Variants of a minibinder against CoiA

The target is competence protein CoiA from Lactobacillus: MYAALLNKELVLAVSEAGKVRENPAYLNQEVYRCPRCQKPVILVLSQKAEPFFKHYQAYRGLGEQEEHRQGKMLLKAALTAAGLNAKAEVPLADGALRADVLATPLLAFEVQCAPLSKGEFAHRHALYQAIGIKDVWLVGRRHFLGEKLKQTQLIFFRENRCWGSYYLEIHQEAGLIRLKYQIRQAPVSQTLLYRQVDFALDAEGIAALWHFRPLLPPPLADDWVKERDYLDQQLKEKSKLGQKLGELMYLAGYTVFTLPKEAFSTWRRPGEKSWLLKFLQQKTSP

Our starting binder is: MKIDYELSEEEDKEFEKQFKEEFKDFDPNSKFYKLLYNRMKLAFSFMGNFTPEDDAEELLERLLKHIKSYSKEELEDYVAGFQLRLKRNQ

Nothing here is measured: structures and binding effects alike are computational predictions.

1. We change binder tyrosine 5 to isoleucine, phenylalanine 46 to glutamine and glycine 81 to threonine, and the predicted interaction suffers badly. Originally, Phe46 on binder helix 2 nestles among the target's Leu79, Leu84, Leu107, Phe109 and Trp210. The variant cannot be placed reliably. Polar glutamine probably suits that oily pocket poorly, though the other substitutions may contribute.

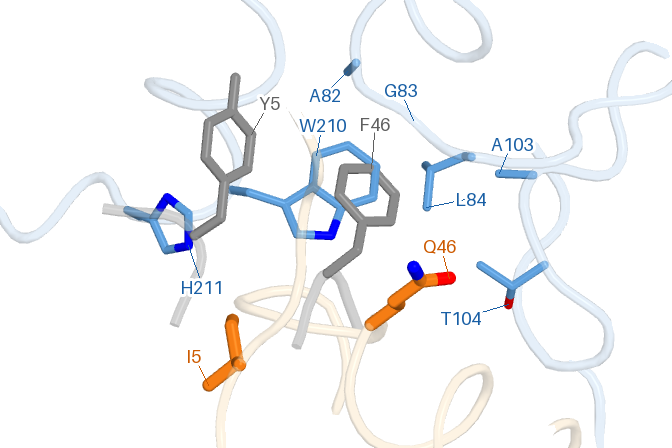
Phenylalanine 46 to glutamine and tyrosine 5 to isoleucine, with old side chains gray, new ones orange, and target residues including Leu84 and Trp210 blue. The close-ups each come from a single predicted structure, whose polar contacts are dashed; a bond that most other predictions lack is treated as absent in the text.

2. Swap methionine 47 to aspartate, phenylalanine 50 to glutamate and leucine 59 to valine, and the binder ends up much weaker in the prediction. Binder Met47 and Phe50, both on helix 2, normally cover a hydrophobic patch around target Leu107. No dependable arrangement remains, plausibly because burying negative charges there is costly.

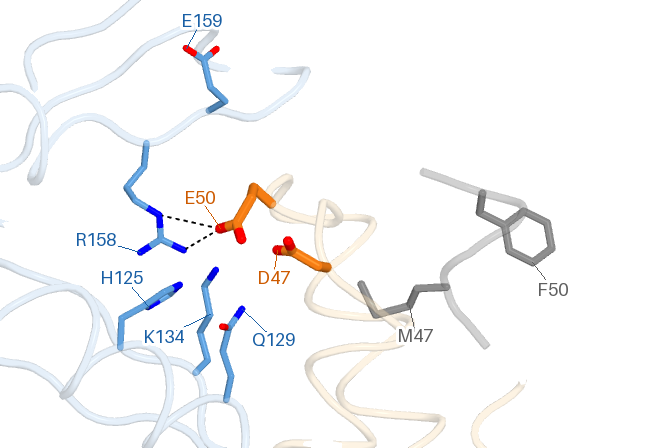
Phenylalanine 50 to glutamate and methionine 47 to aspartate, old binder overlaid on the new pose, with target Lys134 and Arg158.

3. With leucine 42 to arginine, proline 52 to valine and leucine 86 to isoleucine, the modelled grip loosens sharply. Binder Leu42 starts against target Gly83, Leu84 and Trp210, and binder Pro52 against target Asn160. The new placement is uncertain, but arginine's charge in nonpolar surroundings is a reasonable suspect.

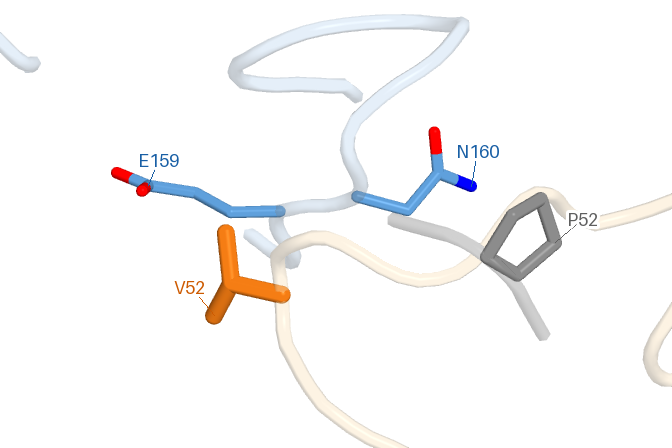
Proline 52 to valine, old binder overlaid on the new pose, with target Glu159 and Asn160.

4. Predicted affinity following phenylalanine 50 to leucine, leucine 63 to valine and isoleucine 67 to valine turns out far lower. In the running best, Leu63 and Ile67 on helix 3 lean on target Pro105. All three side chains shrink, perhaps removing too much packing at once, and no convincing complex emerges.

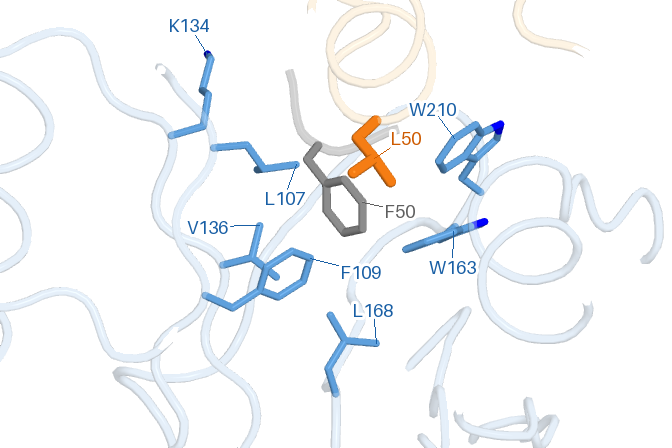
Phenylalanine 50 to leucine, with target Leu107, Phe109 and Trp163.

5. Once we change phenylalanine 46 to aspartate and leucine 86 to tyrosine, the binder is expected to grip far more loosely than the running best. Its position becomes unclear. Binder Leu86 has no lasting target contact to lose, so the likelier cause is trading a buried ring for a small charged group.

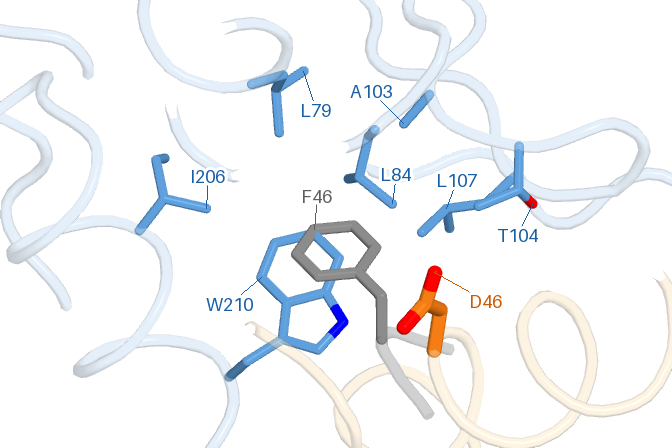
Phenylalanine 46 to aspartate, with target Leu79, Leu84 and Trp210.

6. We build on the running best with methionine 47 to leucine, phenylalanine 50 to tyrosine and leucine 63 to tryptophan, giving a much weaker predicted binder. Binder positions 47 and 50 both lose target Leu107, and even the binder's unchanged Phe46 loses target Leu79 and Phe109. Shape apparently matters as well as hydrophobicity.

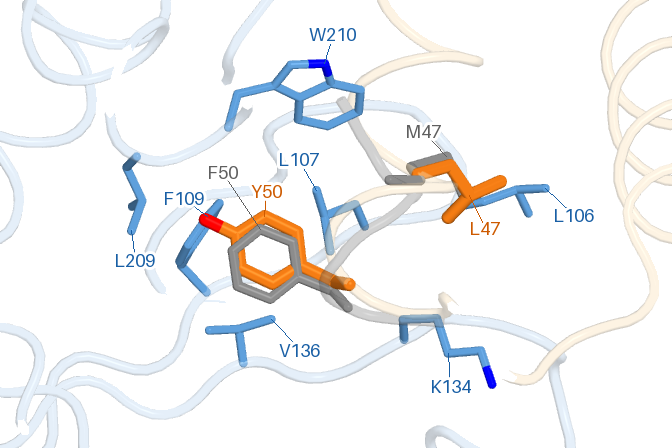
Phenylalanine 50 to tyrosine and methionine 47 to leucine, with target Leu106, Leu107 and Val136.

7. With phenylalanine 46 to tryptophan and tyrosine 78 to serine, the computed interaction suffers heavily. There is no trustworthy placement to inspect. Tryptophan may overfill the pocket, while serine removes the ring that binder helix 4 lays against target Asn85 and Pro105. We cannot separate these effects.

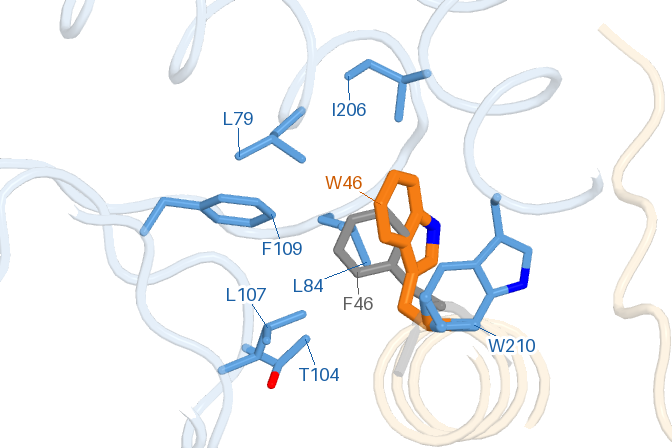
Phenylalanine 46 to tryptophan, with target Leu79, Phe109 and Trp210.

8. Swap isoleucine 3 to arginine and phenylalanine 50 to lysine, and predicted binding ends up far weaker. The binder's Ile3 originally touches target Ala207, and its Phe50 meets target Leu107, Phe109, Val136 and Trp163. The variant finds no clear seat, suggesting that positive charge also suits these nonpolar surfaces poorly. The starting design remains the running best.

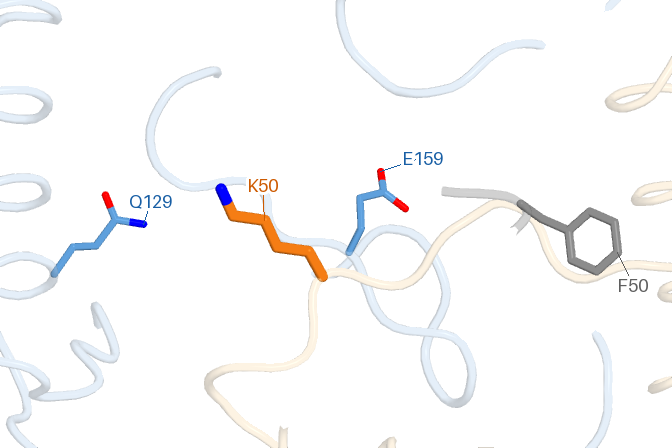
Phenylalanine 50 to lysine, old binder overlaid on the new pose, with target Gln129 and Glu159.

9. With tyrosine 5 to phenylalanine, arginine 39 to glutamine and histidine 66 to valine, the modelled grip tightens. On binder helix 2, Arg39 only grazes the target, whereas Gln39 hydrogen-bonds to the backbone of target Gly83. Binder positions 5 and 66 make lighter contact than before, but binder Asp77 gains a backbone hydrogen bond to target Asn85, and binder Arg88 a salt bridge to target Glu30. These polar links may explain the gain. All three substitutions carry forward.

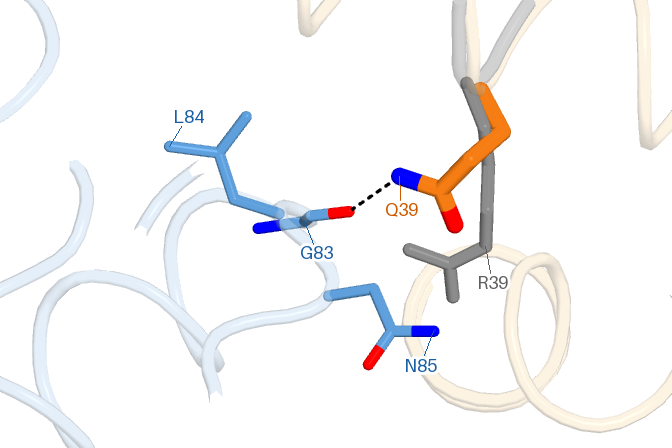
Arginine 39 to glutamine, with target Gly83, Leu84 and Asn85.

10. Computed affinity following arginine 62 to lysine and isoleucine 67 to valine turns out higher. Local contacts do not explain this: binder helix 3 gives up a hydrogen bond to target Gly132 and eases off target Pro105. Elsewhere, binder Phe82 gains a backbone-to-backbone hydrogen bond with target Gly83, so helix 4 may settle better. This becomes the running best.

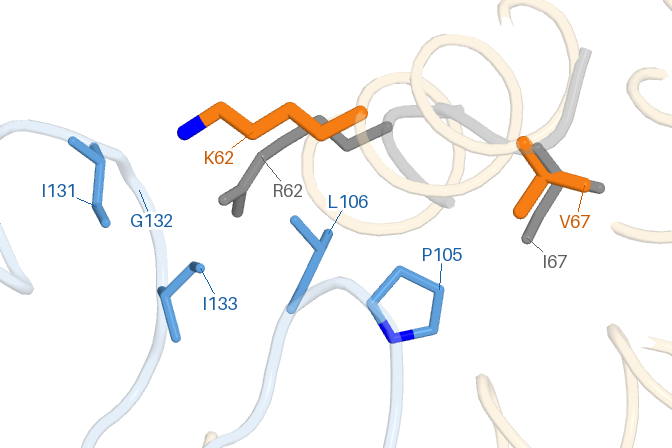
Arginine 62 to lysine and isoleucine 67 to valine, with target Pro105, Leu106 and Gly132.

11. Once we change phenylalanine 50 to methionine, aspartate 54 to glutamate and arginine 88 to valine, the predicted grip is about as tight as before. Binder Met50 finds hydrophobic partners in target Phe109 and Trp210, and binder Glu54 forms a salt bridge with target Lys134. Lost hydrogen bonds to target Ala81, Asn160 and Trp210 may offset that. We keep the running best.

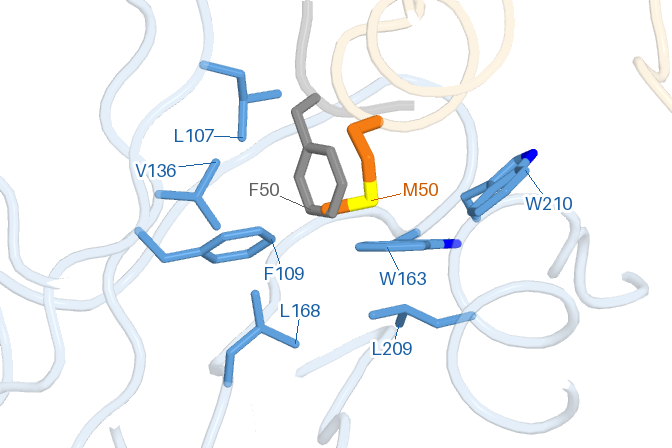
Phenylalanine 50 to methionine, with target Phe109, Trp163 and Trp210.

12. Built from the running best, the variant with glutamate 6 to leucine and asparagine 49 to glutamate is by far the weaker predicted binder. On binder helix 2, Asn49 hydrogen-bonds with target Asn160, Trp210 and Arg213. Glu49 trades this network for a salt bridge to target Arg213, and the binder shifts. Since binder position 6 still touches target His211, the lost network seems the likelier cause.

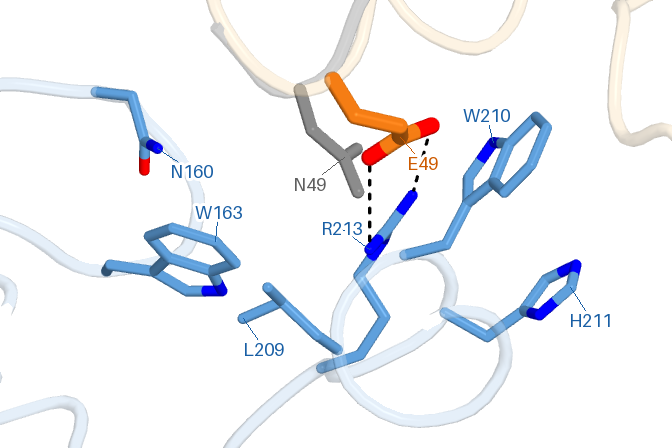
Asparagine 49 to glutamate, with target Asn160, Trp210 and Arg213.

13. With glutamate 6 to arginine, aspartate 54 to proline and arginine 88 to glycine, the modelled interaction suffers. Binder position 6 again keeps target His211, but binder positions 88 and 82 lose their hydrogen bonds to the backbone of target Ala81 and Gly83, respectively. Flexible glycine may fray the end of helix 4.

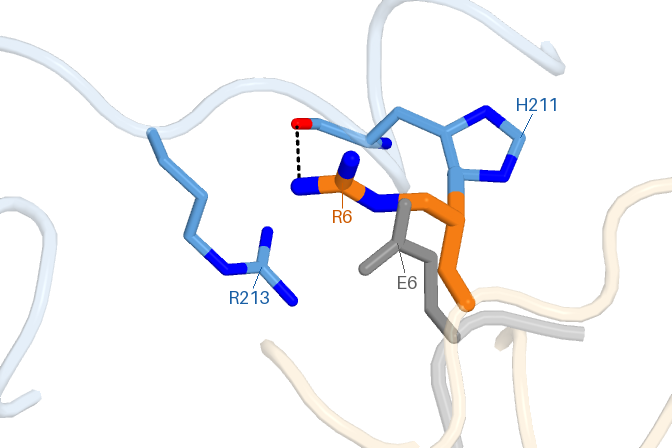
Glutamate 6 to arginine, with target His211 and Arg213.

14. Swap valine 66 to methionine and arginine 85 to lysine, and the design is predicted to bind much like the running best. Binder Met66 rests more fully on target Pro105 and Leu106, while binder Lys85 lacks arginine's hydrogen bond to target Ala82. Gains and losses seem to cancel, and neither substitution is kept.

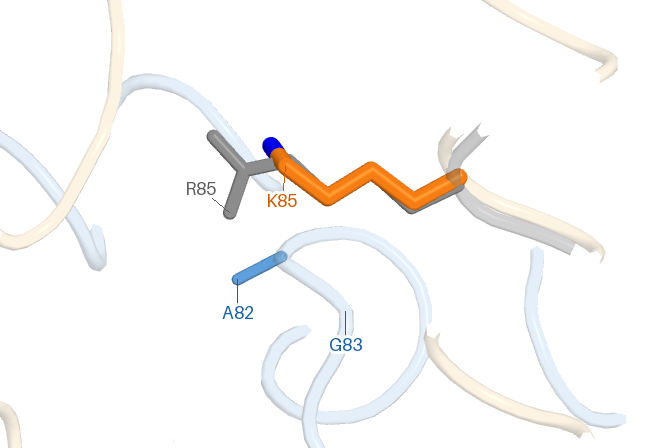
Arginine 85 to lysine, old binder overlaid on the new pose, with target Ala82 and Gly83.

15. With phenylalanine 50 to aspartate, valine 67 to alanine and tyrosine 70 to leucine, the computed grip loosens greatly. No reliable complex results. Binder Val67 and Tyr70 only brush target Pro105 beforehand, so suspicion again falls on a charge at position 50.

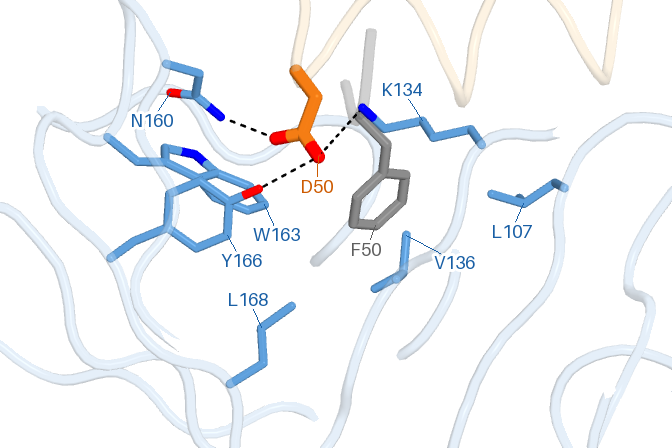
Phenylalanine 50 to aspartate, with target Leu107, Val136 and Trp163.

16. Predicted affinity following phenylalanine 50 to leucine, glycine 81 to serine and arginine 85 to phenylalanine turns out higher. On binder helix 4, Ser81 hydrogen-bonds to target Asn85, and Phe85 lies across target Ala81, Ala82 and Gly83. Binder Leu50 retains target Leu107 and Trp163. Leucine also appears here in the unsuccessful variant 4, so it may simply be tolerated while helix 4 supplies the gain. We keep all three substitutions.

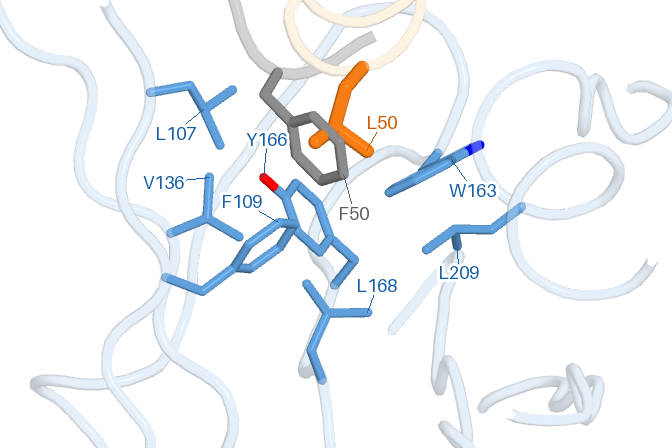
Phenylalanine 50 to leucine, with target Leu107, Val136 and Trp163.

Our overall best combines variants 9, 10 and 16, and is predicted to bind far better than the start: MKIDFELSEEEDKEFEKQFKEEFKDFDPNSKFYKLLYNQMKLAFSFMGNLTPEDDAEELLEKLLKVVKSYSKEELEDYVASFQLFLKRNQ

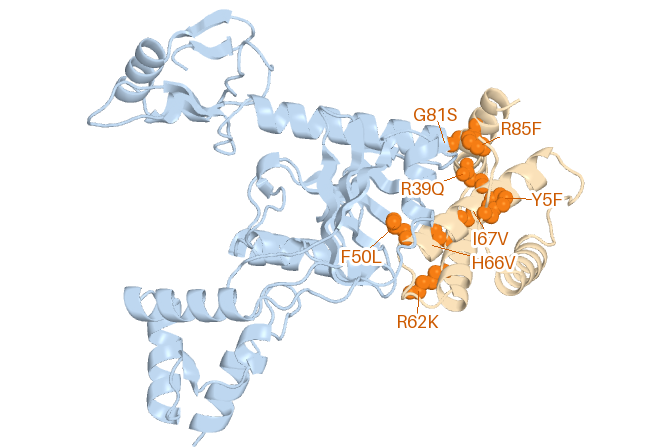
The final complex, target pale blue and binder pale orange, with side chains that differ from the start as orange spheres.

So what does CoiA want? The predictions favor a hydrophobic face on binder helix 2: Leu42, Met47, and Phe46 in the pocket lined by target Leu79, Leu84, Leu107, Phe109 and Trp210. Binder position 50 accepts phenylalanine or, in suitable company, leucine or methionine. Alongside, binder Leu63 and Tyr78 cover target Pro105.

Around that core, the favored binder has neutral hydrogen-bonding side chains, Gln39, Asn49 and Ser81, reaching target Gly83, Arg213 and Asn85, respectively, plus a ring at position 85 over target Ala82. Because the substitutions come in groups, these individual roles remain inferences. The predictions argue against charge at binder positions 42, 46, 47, 49 and 50, against replacing Phe46 with something polar or bulkier, and against reshaping several core side chains at once.